# Review of an antibody Fv design against a Kriegella HPt domain-containing protein

Target, an HPt domain-containing protein from Kriegella: MKNFKTLQSLTKNNANSDAANIDLKPLYDDCMGDCDMLEELIGLYKKNILEFVGQTKINLENQDCKGLKFSIHKLKCSLLLLKTQDLFNIVEKMHVICVAEEDTGQLQNLFKCFLDSYPSIERAIDKQFLNLLNKE

Starting Fv, with heavy (HC) and light (LC) chains each numbered sequentially: VH: QVQLQQSGPELEKPGASVKISCKASGYTFTDDSVNWVKQSHGKSLEWIGLIFPFFGITSYNQKFRGKATLTVDKSSSTAYMDLLSLTSEDSAVYFCARLRFGESLFDYWGSGTPVTVSS VL: DIELTQSPAIMSASPGEKVTMTCSASSSVNFLHWYQQKSGTSPKRWIYDASILLSGVPGRFSGSGSGNSYSLTISSVEAEDDATYYCQQKYKAPATFGSGTKVEIK

Modelled complex:
């Protein structure tokens, strides 16, 4: 397994690392070189993020921890698919708070972190996918 | 321990269809893709296609479009391949194999399902 | 499709001999893998990305190559190396395997 991040990690600063660390090549390899399948998986990732965001706004407004646990569970596979580790870590913290039935104010802060982090990740994904299309 | 248990040998006539099963155990079935590979007797391996069980999304080698259909039953952790309109050229051993996300090579294989097509 | 041509198709060797087999791609690939298959069994992952031996692969095996020309070498064959070796590319769909090299140990 090749480590494509070794040089980049030497130059890293305090910014969100998911966007800087997005690498579609492992998923492309998992798709056996099928760009149409890769595009479909990326589409599902984005769709699942949007569904999570919409449901979480409602669940936090209604203080519905059961609904939130369900939305988090549905999202986890998508986050692992693209190895968006910072988003996964945020969602895991939200899950722990939900299971413990703790203060929902912390959930709002974590959700804001999620919302702030996602747009740059989406742009990084789109850029790498366009680069793969130009090679095809 | 990871296991992929395939259904037993099939003997069929030309024009028939067959459904091969691949039951997974020892891992979370929805985490990894299931790939299918054909090996004709005395010939090389041919990749047929893959399925991601969580999403139900498939990719096929164009050679096998219309010949093979890949499905899963998540509740039984079982992958299926249907072979349609069998001819003598479909006589082969068919393997299922797991590809762990990010690992490039198939790490666990089923033992293979022989399919023989004769009139 | 990227065609992988392996040579020779069949070879015989005595224990202790050095053997080398080749895998030639019809166009350049960024990475190429090898599988070992013993008679009557399923293939086993063997060499990752031209030259990296997977866990449990004996050190007498080595791989090299890049682009469209790759090789697998066994420095001193043993009876357990009696198998067919297949190269595989997944760089460009569809994924393809080589024609195979059968190594027979006398």
């Amino acid at each position: 397994m090749k480590n494509f991040k070794t040089l980049q990690s030497l130059t890293k600063n305090n910014a969100n690392s998911d966007a800087a660390n997005i690498d579609l090549k492992p998923l492309y390899d998992d798709c056996m070189g099928d760009c149409d399948m890769l595009e479909e998986l990326i589409g599902l990732y984005k769709k699942n993020i949007l569904e999570f965001v919409g449901q979480t706004k409602i669940n936090l407004e209604n203080q519905d921890c059961k609904g939130l646990k369900f939305s988090i569970h549905k999202l986890k596979c998508s986050l692992l698919l693209l190895k968006t580790q910072d988003l996964f870590n945020i969602v895991e913290k939200m899950h722990v708070i939900c299971v413990a039935e703790e203060d929902t104010g912390q959930l709002q802060n974590l959700f804001k972190c999620f919302l702030d982090s996602y747009p740059s990740i989406e742009r990084a994904i789109d850029k790498q996918f366009l680069n793969l299309l130009n090679k095809e | 321990q990871v296991q992929l248990q395939q259904s037993g040998p099939e003997l069929e006539k030309p024009g028939a269809s067959v459904k091969i099963s691949c039951k997974a155990s020892g891992y979370t079935f929805t985490d990894d893709s299931v790939n299918w590979v054909k090996q004709s007797h005395g010939k090389s391996l041919e990749w047929i296609g893959l399925i991601f069980p969580f999403f139900g999304i498939t990719s096929y080698n164009q050679k096998f479009r219309g010949k093979a259909t890949l499905t899963v039953d998540k509740s039984s952790s079982t992958a299926y391949m249907d072979l349609l309109s069998l001819t003598s050229e479909d006589s082969a051993v068919y393997f299922c194999a797991r590809l762990r996300f990010g690992e490039s090579l198939f790490d666990y294989w089923g033992s293979g399902t022989p399919v023989t097509v004769s009139s | 499709d990227i065609e992988l041509t392996q040579s020779p198709a069949i070879m015989s060797a005595s224990p202790g001999e050095k053997v080398t087999m080749t895998c030639s791609a019809s166009s350049s690939v960024n990475f190429l893998h090898w599988y070992q298959q013993k008679s009557g069994t399923s293939p086993k992952r063997w060499i990752y990305d031209a030259s990296i031996l997977l866990s449990g692969v004996p050190g007498r095996f080595s791989g090299s190559g890049s682009g469209n020309s790759y090789s697998l070498t066994i420095s001193s064959v043993e009876a357990e190396d009696d198998a067919t070796y297949y190269c595989q590319q997944k760089y460009k769909a569809p994924a393809t395997f080589g024609s195979g090299t059968k190594v027979e140990i006398k």

All structures and binding changes described here are computed predictions, not experimental observations.

Trial 1. Together, HC F54L and HC L99V are predicted to make the Fv bind much worse than the starting design, which remains the baseline. HC Phe54 in CDR-H2 rests against target Cys77, and HC Leu99 in CDR-H3 against target Asp30. Both replacements shrink a hydrophobic side chain, and valine also branches closer to the backbone. The variant has no reliable docked position, so its contacts cannot be read and neither replacement can be singled out.

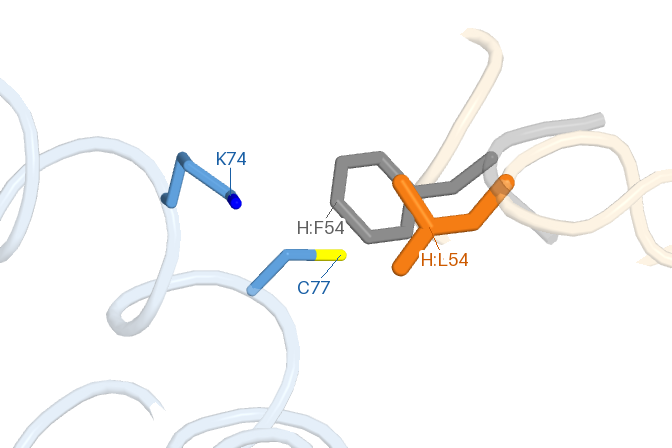
HC F54L, overlaid on the earlier design's pose near target Lys74 and Cys77, with the old side chain gray, the new one orange and target residues blue. Each close-up shows one of several predicted models, with close polar atoms joined by dashes; the text counts only contacts that most of the models share.

Trial 2. For predicted binding, LC D49L is very harmful, and it is dropped. LC Asp49 in CDR-L2 has no consistent contact with the target, yet with leucine there the complex cannot be modelled with confidence. Direct contacts do not explain this. The aspartate may support the neighboring loops or contribute a useful charge.

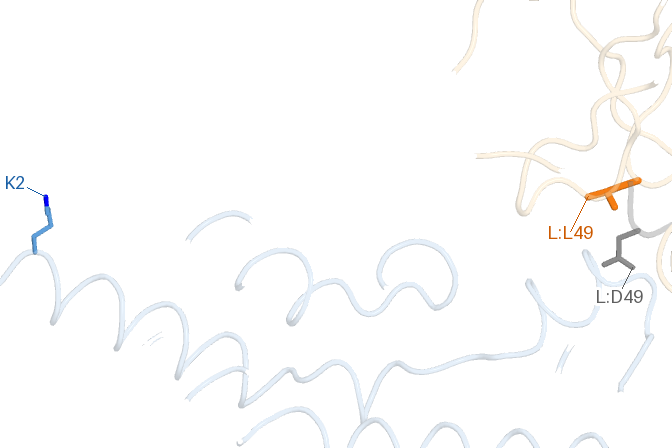
LC D49L, shown with target Lys2.

Trial 3. After HC S104R, the Fv is expected to bind more loosely, so the baseline stays. HC Ser104 in CDR-H3 hydrogen-bonds to target Asp29. Arginine might seem a natural partner for target Asp29 and Asp30, but the variant finds no dependable binding arrangement. A small hydroxyl probably fits here where a long, charged side chain does not.

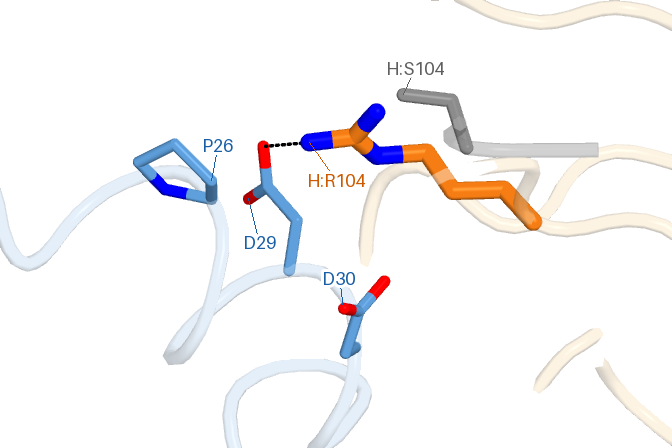
HC S104R, shown with target Pro26, Asp29 and Asp30.

Trial 4. LC K90V improves computed binding and becomes part of the baseline. LC Lys90 in CDR-L3 forms a salt bridge with target Asp29 and lies against target Met32, whereas valine keeps only the methionine contact. The heavy chain also shifts: HC Phe52 reaches target Leu27, HC Phe55 reaches target Ser78, and HC Ser104 gains a hydrogen bond to target Asp30. Meanwhile, HC Leu50 lets go of target Cys31 and Met32, and HC Ser59 stops packing against target Asp34. A compact nonpolar neighbor plausibly suits the methionine, and the salt bridge may have done little to repay the cost of partly burying a lysine.

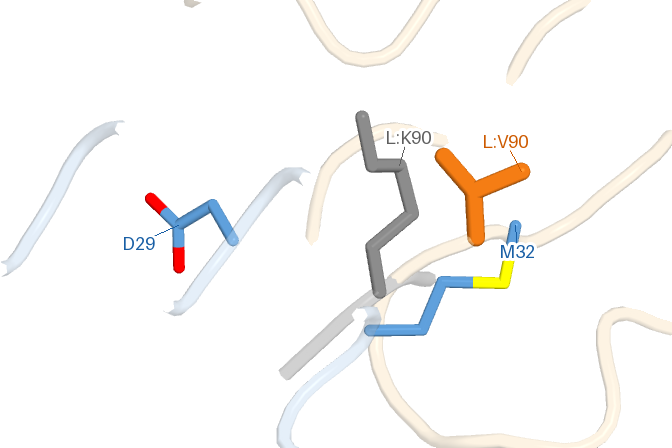
LC K90V, shown with target Asp29 and Met32.

Trial 5. The pair HC I57L and LC K92S is predicted to make binding much worse and is not kept. HC Ile57 in CDR-H2 covers a largely hydrophobic helical patch formed by target Met37, Glu40, Leu41 and Leu44. Leucine, the same size but branched differently, misses Met37. Position 92 in CDR-L3 only grazes target Met32 as either lysine or serine. The HC Leu50 and Ser59 contacts lost in trial 4 return, while those gained with target Leu27 and Ser78 disappear. Poorer fit on the helix is a reasonable suspect, although the two replacements are not separated.

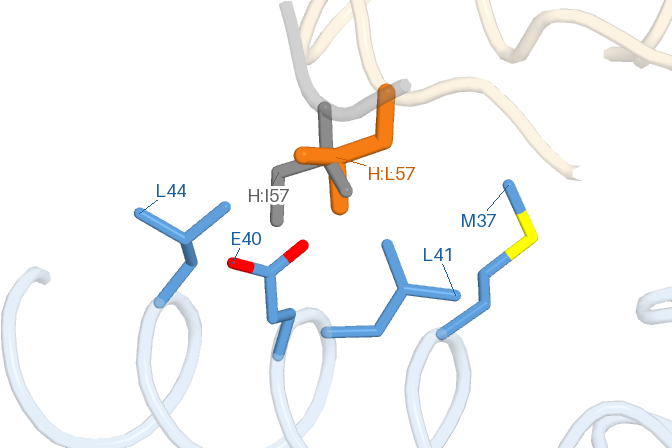
HC I57L, shown with target Met37, Glu40, Leu41 and Leu44.

Trial 6. Combining HC I57V with LC A95T is harmful to modelled binding, and both are set aside. The shorter valine holds target Met37, Glu40 and Leu41 but falls short of Leu44. LC Thr95 in CDR-L3 touches target Met32 as alanine did, but framework residue HC Trp47 loses its contact with that methionine. HC Ser104 adds a backbone hydrogen bond to target Asp30. The larger, more polar threonine may disturb the methionine's surroundings, though this trial cannot assign the loss to either replacement.

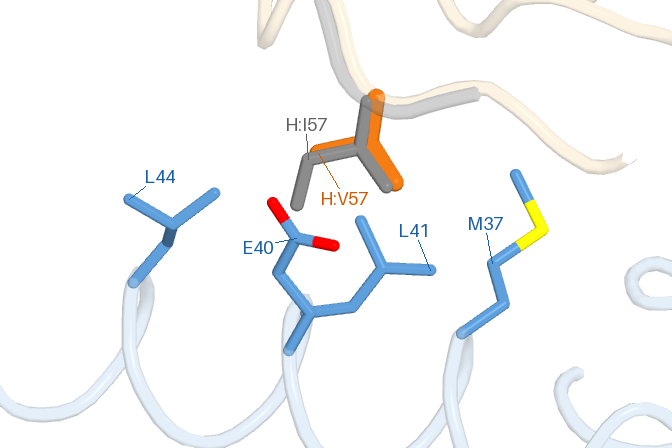
HC I57V, shown with target Met37, Glu40, Leu41 and Leu44.

Trial 7. With HC F52M and LC Y91N, the Fv is predicted to bind tighter, and both enter the baseline. HC Phe52 in CDR-H2 touches target Leu27, Cys31, Met37 and Leu41, while methionine keeps just the last two. Position 91 in CDR-L3 only brushes target Met32 and Gly33, before and after. HC Phe101 picks up target Asp30 and leaves target Lys83. A flexible methionine may settle more comfortably against the helix than a rigid ring, but the credit belongs to the pair.

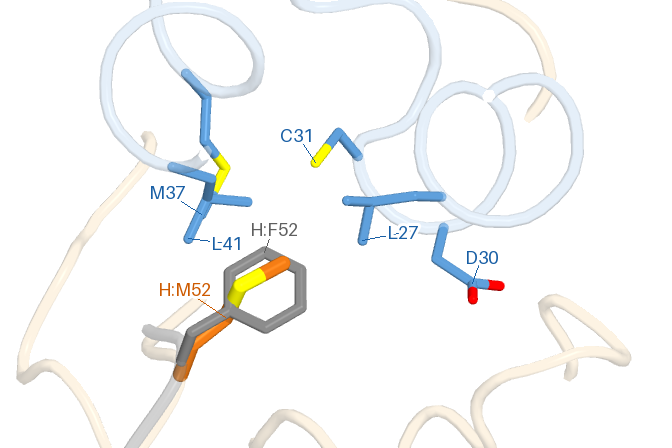
HC F52M, shown with target Leu27, Asp30, Cys31, Met37 and Leu41.

Trial 8. HC I57F greatly weakens predicted binding relative to the baseline and is rejected. Phenylalanine retains the isoleucine's contacts with target Met37 and Glu40 but loses Leu41 and Leu44. The broad ring seems unable to nestle against the helix as a compact, branched side chain does, so extra hydrophobic bulk covers less of the patch.

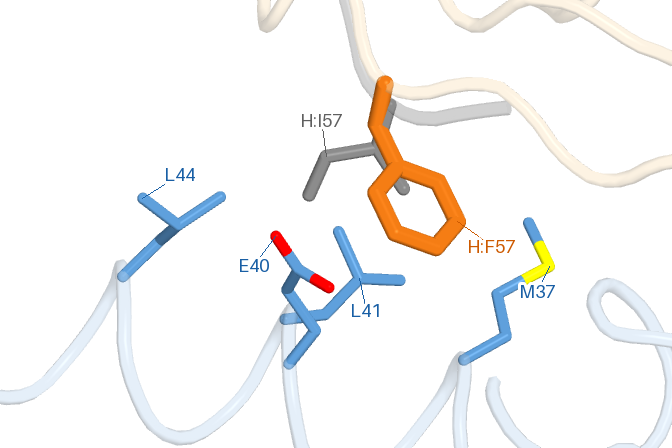
HC I57F, shown with target Met37, Glu40, Leu41 and Leu44.

Trial 9. HC F101W with LC N91S is predicted to make the Fv bind worse, leaving the baseline unchanged. HC Phe101 in CDR-H3 lies against target Asp30 and Leu81. Tryptophan keeps Leu81 and spreads onto target Pro26, Leu27 and Lys83, but gives up Asp30. LC Ser91 remains as peripheral to target Met32 and Gly33 as asparagine was. The larger ring may sit less well despite its wider reach, or the serine may alter its own loop.

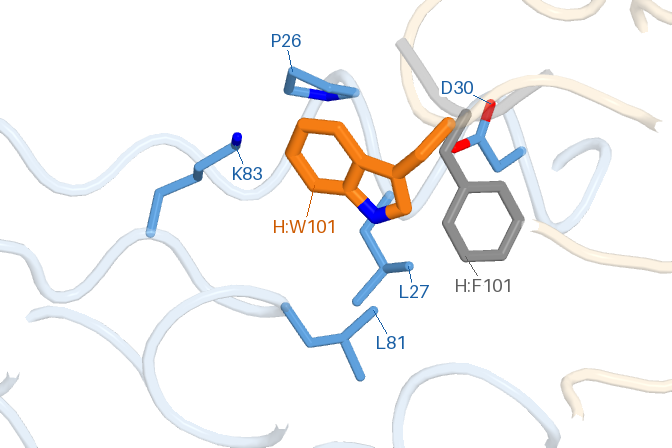
HC F101W, shown with target Pro26, Leu27, Asp30, Leu81 and Lys83.

Trial 10. For computed binding, HC F54A is beneficial, and it is carried forward. The phenylalanine touches target Cys77, whereas alanine makes no lasting target contact. Contacts alone do not account for the gain, though removing the ring might ease the fit of CDR-H2. Since this ring is dispensable here, suspicion for trial 1 shifts toward HC L99V, but leucine is not alanine and the baseline has changed.

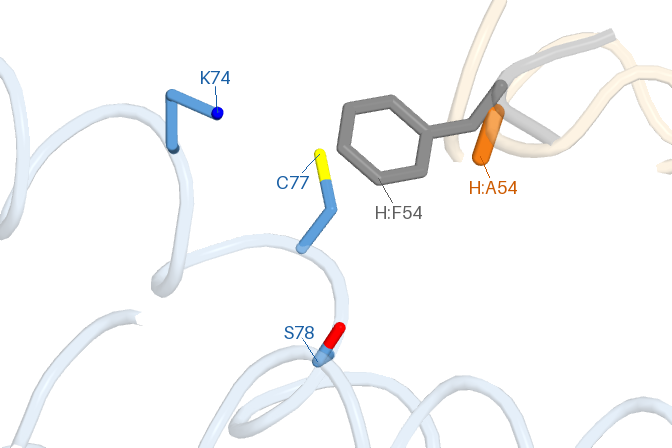
HC F54A, shown with target Lys74, Cys77 and Ser78.

Trial 11. After HC D32Y and HC I57V, the Fv is expected to bind more loosely, and neither is retained. Position 32 in CDR-H1 has no stable target contact as aspartate or tyrosine, and valine again misses target Leu44. HC Phe55 gains target Cys77 and HC Ser59 packs against target Asp34, but HC Phe101 loses target Leu81. A bulky tyrosine could be displacing the neighboring loops.

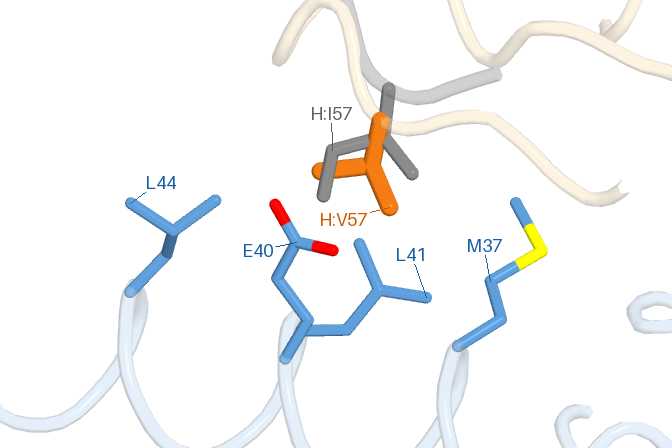
HC I57V, shown with target Met37, Glu40, Leu41 and Leu44.

Trial 12. HC I57V alone leaves predicted binding about the same, so the baseline keeps isoleucine. Valine preserves the contacts with target Met37, Glu40 and Leu41, and losing Leu44 appears to cost little. This implicates HC D32Y in trial 11, at least alongside valine, and more tentatively LC A95T in trial 6, which had a different baseline. It also suggests that the shape of position 57, and its hold on both Met37 and Leu41, matter more than its reach.

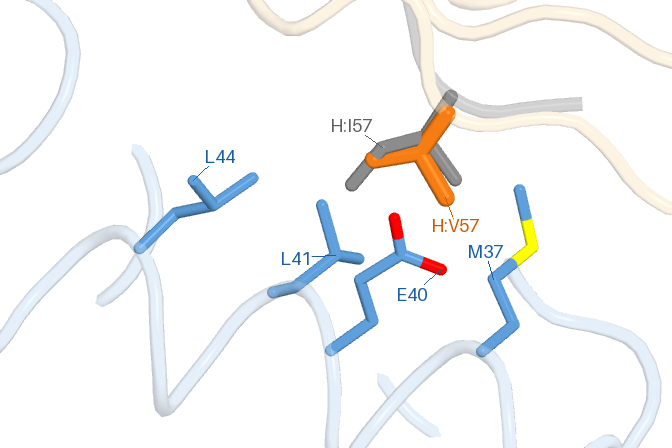
HC I57V, shown with target Met37, Glu40, Leu41 and Leu44.

Trial 13. LC F31V is predicted to make binding worse and is discarded. LC Phe31 in CDR-L1 rests against target Asp29, while valine only skims that residue and target Lys25. HC Ser104 also loses its hydrogen bond to the Asp29 backbone. The ring may help hold this part of the target in register with CDR-H3.

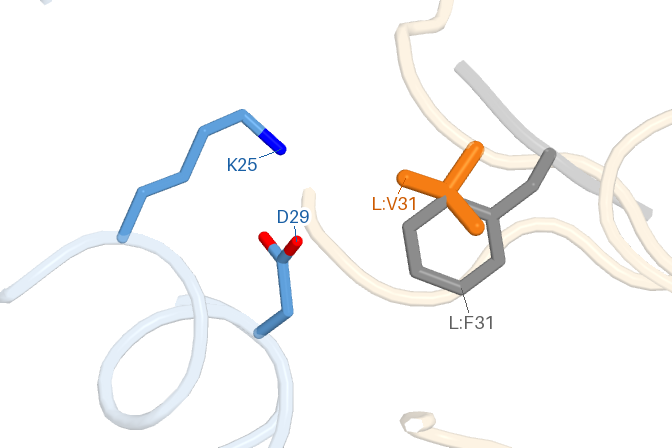
LC F31V, shown with target Lys25 and Asp29.

Trial 14. HC F101L is harmful to modelled binding, and the baseline stands. Leucine keeps the phenylalanine's contact with target Asp30 but cannot reach target Leu81. HC Ser104 loses both its hydrogen bond to the backbone of target Asp29 and the one from its own backbone to target Asp30. Taken with trial 9, this suggests that phenylalanine is well sized to span Asp30 and Leu81, perhaps steadying CDR-H3 as it does so.

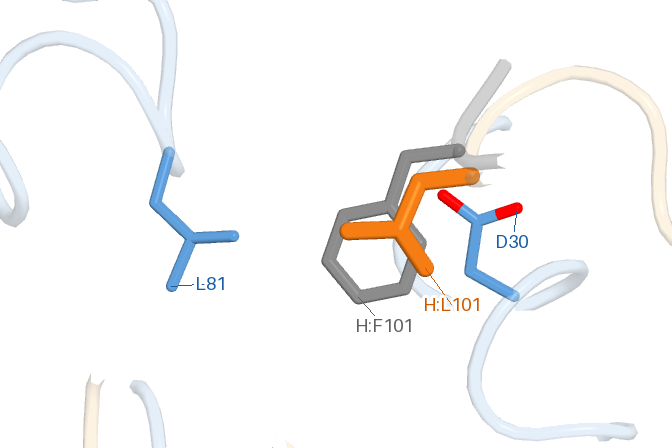
HC F101L, shown with target Asp30 and Leu81.

The best design is the baseline from trial 10, carrying HC F52M, HC F54A, LC K90V and LC Y91N. It is predicted to bind far better than the starting Fv, with moderate confidence in the modelled interface.

Final sequence: VH: QVQLQQSGPELEKPGASVKISCKASGYTFTDDSVNWVKQSHGKSLEWIGLIMPAFGITSYNQKFRGKATLTVDKSSSTAYMDLLSLTSEDSAVYFCARLRFGESLFDYWGSGTPVTVSS VL: DIELTQSPAIMSASPGEKVTMTCSASSSVNFLHWYQQKSGTSPKRWIYDASILLSGVPGRFSGSGSGNSYSLTISSVEAEDDATYYCQQVNKAPATFGSGTKVEIK

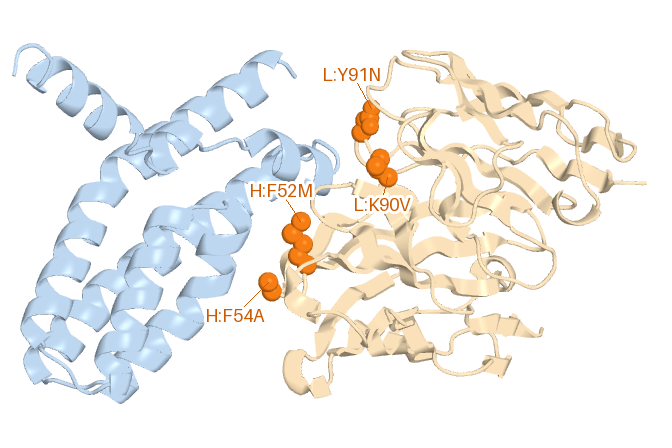
The final complex, with the target pale blue, the binder pale orange and side chains that differ from the start as orange spheres.

The predictions favor a nonpolar enclosure for target Met32, supplied here by HC Trp47, Leu50 and Phe106 with LC Val90 and Ala95. Backbone hydrogen bonds from LC Asn91 and Ala93 secure the same target loop. On the helix bearing target Met37 and Leu41, they favor isoleucine or valine at HC 57, alongside HC Met52 and Phe55, while HC Ser59 hydrogen-bonds to nearby target Asp34. At target Asp29 and Asp30, they favor small hydrogen-bonding partners, HC Gly102 and Ser104, with packing from HC Leu99, LC Phe31 and HC Phe101, which also reaches target Leu81. Alanine is preferred to phenylalanine at HC 54.

The predictions argue against answering the target's aspartates with lysine at LC 90 or arginine at HC 104, placing a ring at HC 57, or shrinking the rings at HC 101 and LC 31. They also advise care with LC Asp49 and HC Asp32, which appear to matter without steadily touching the target.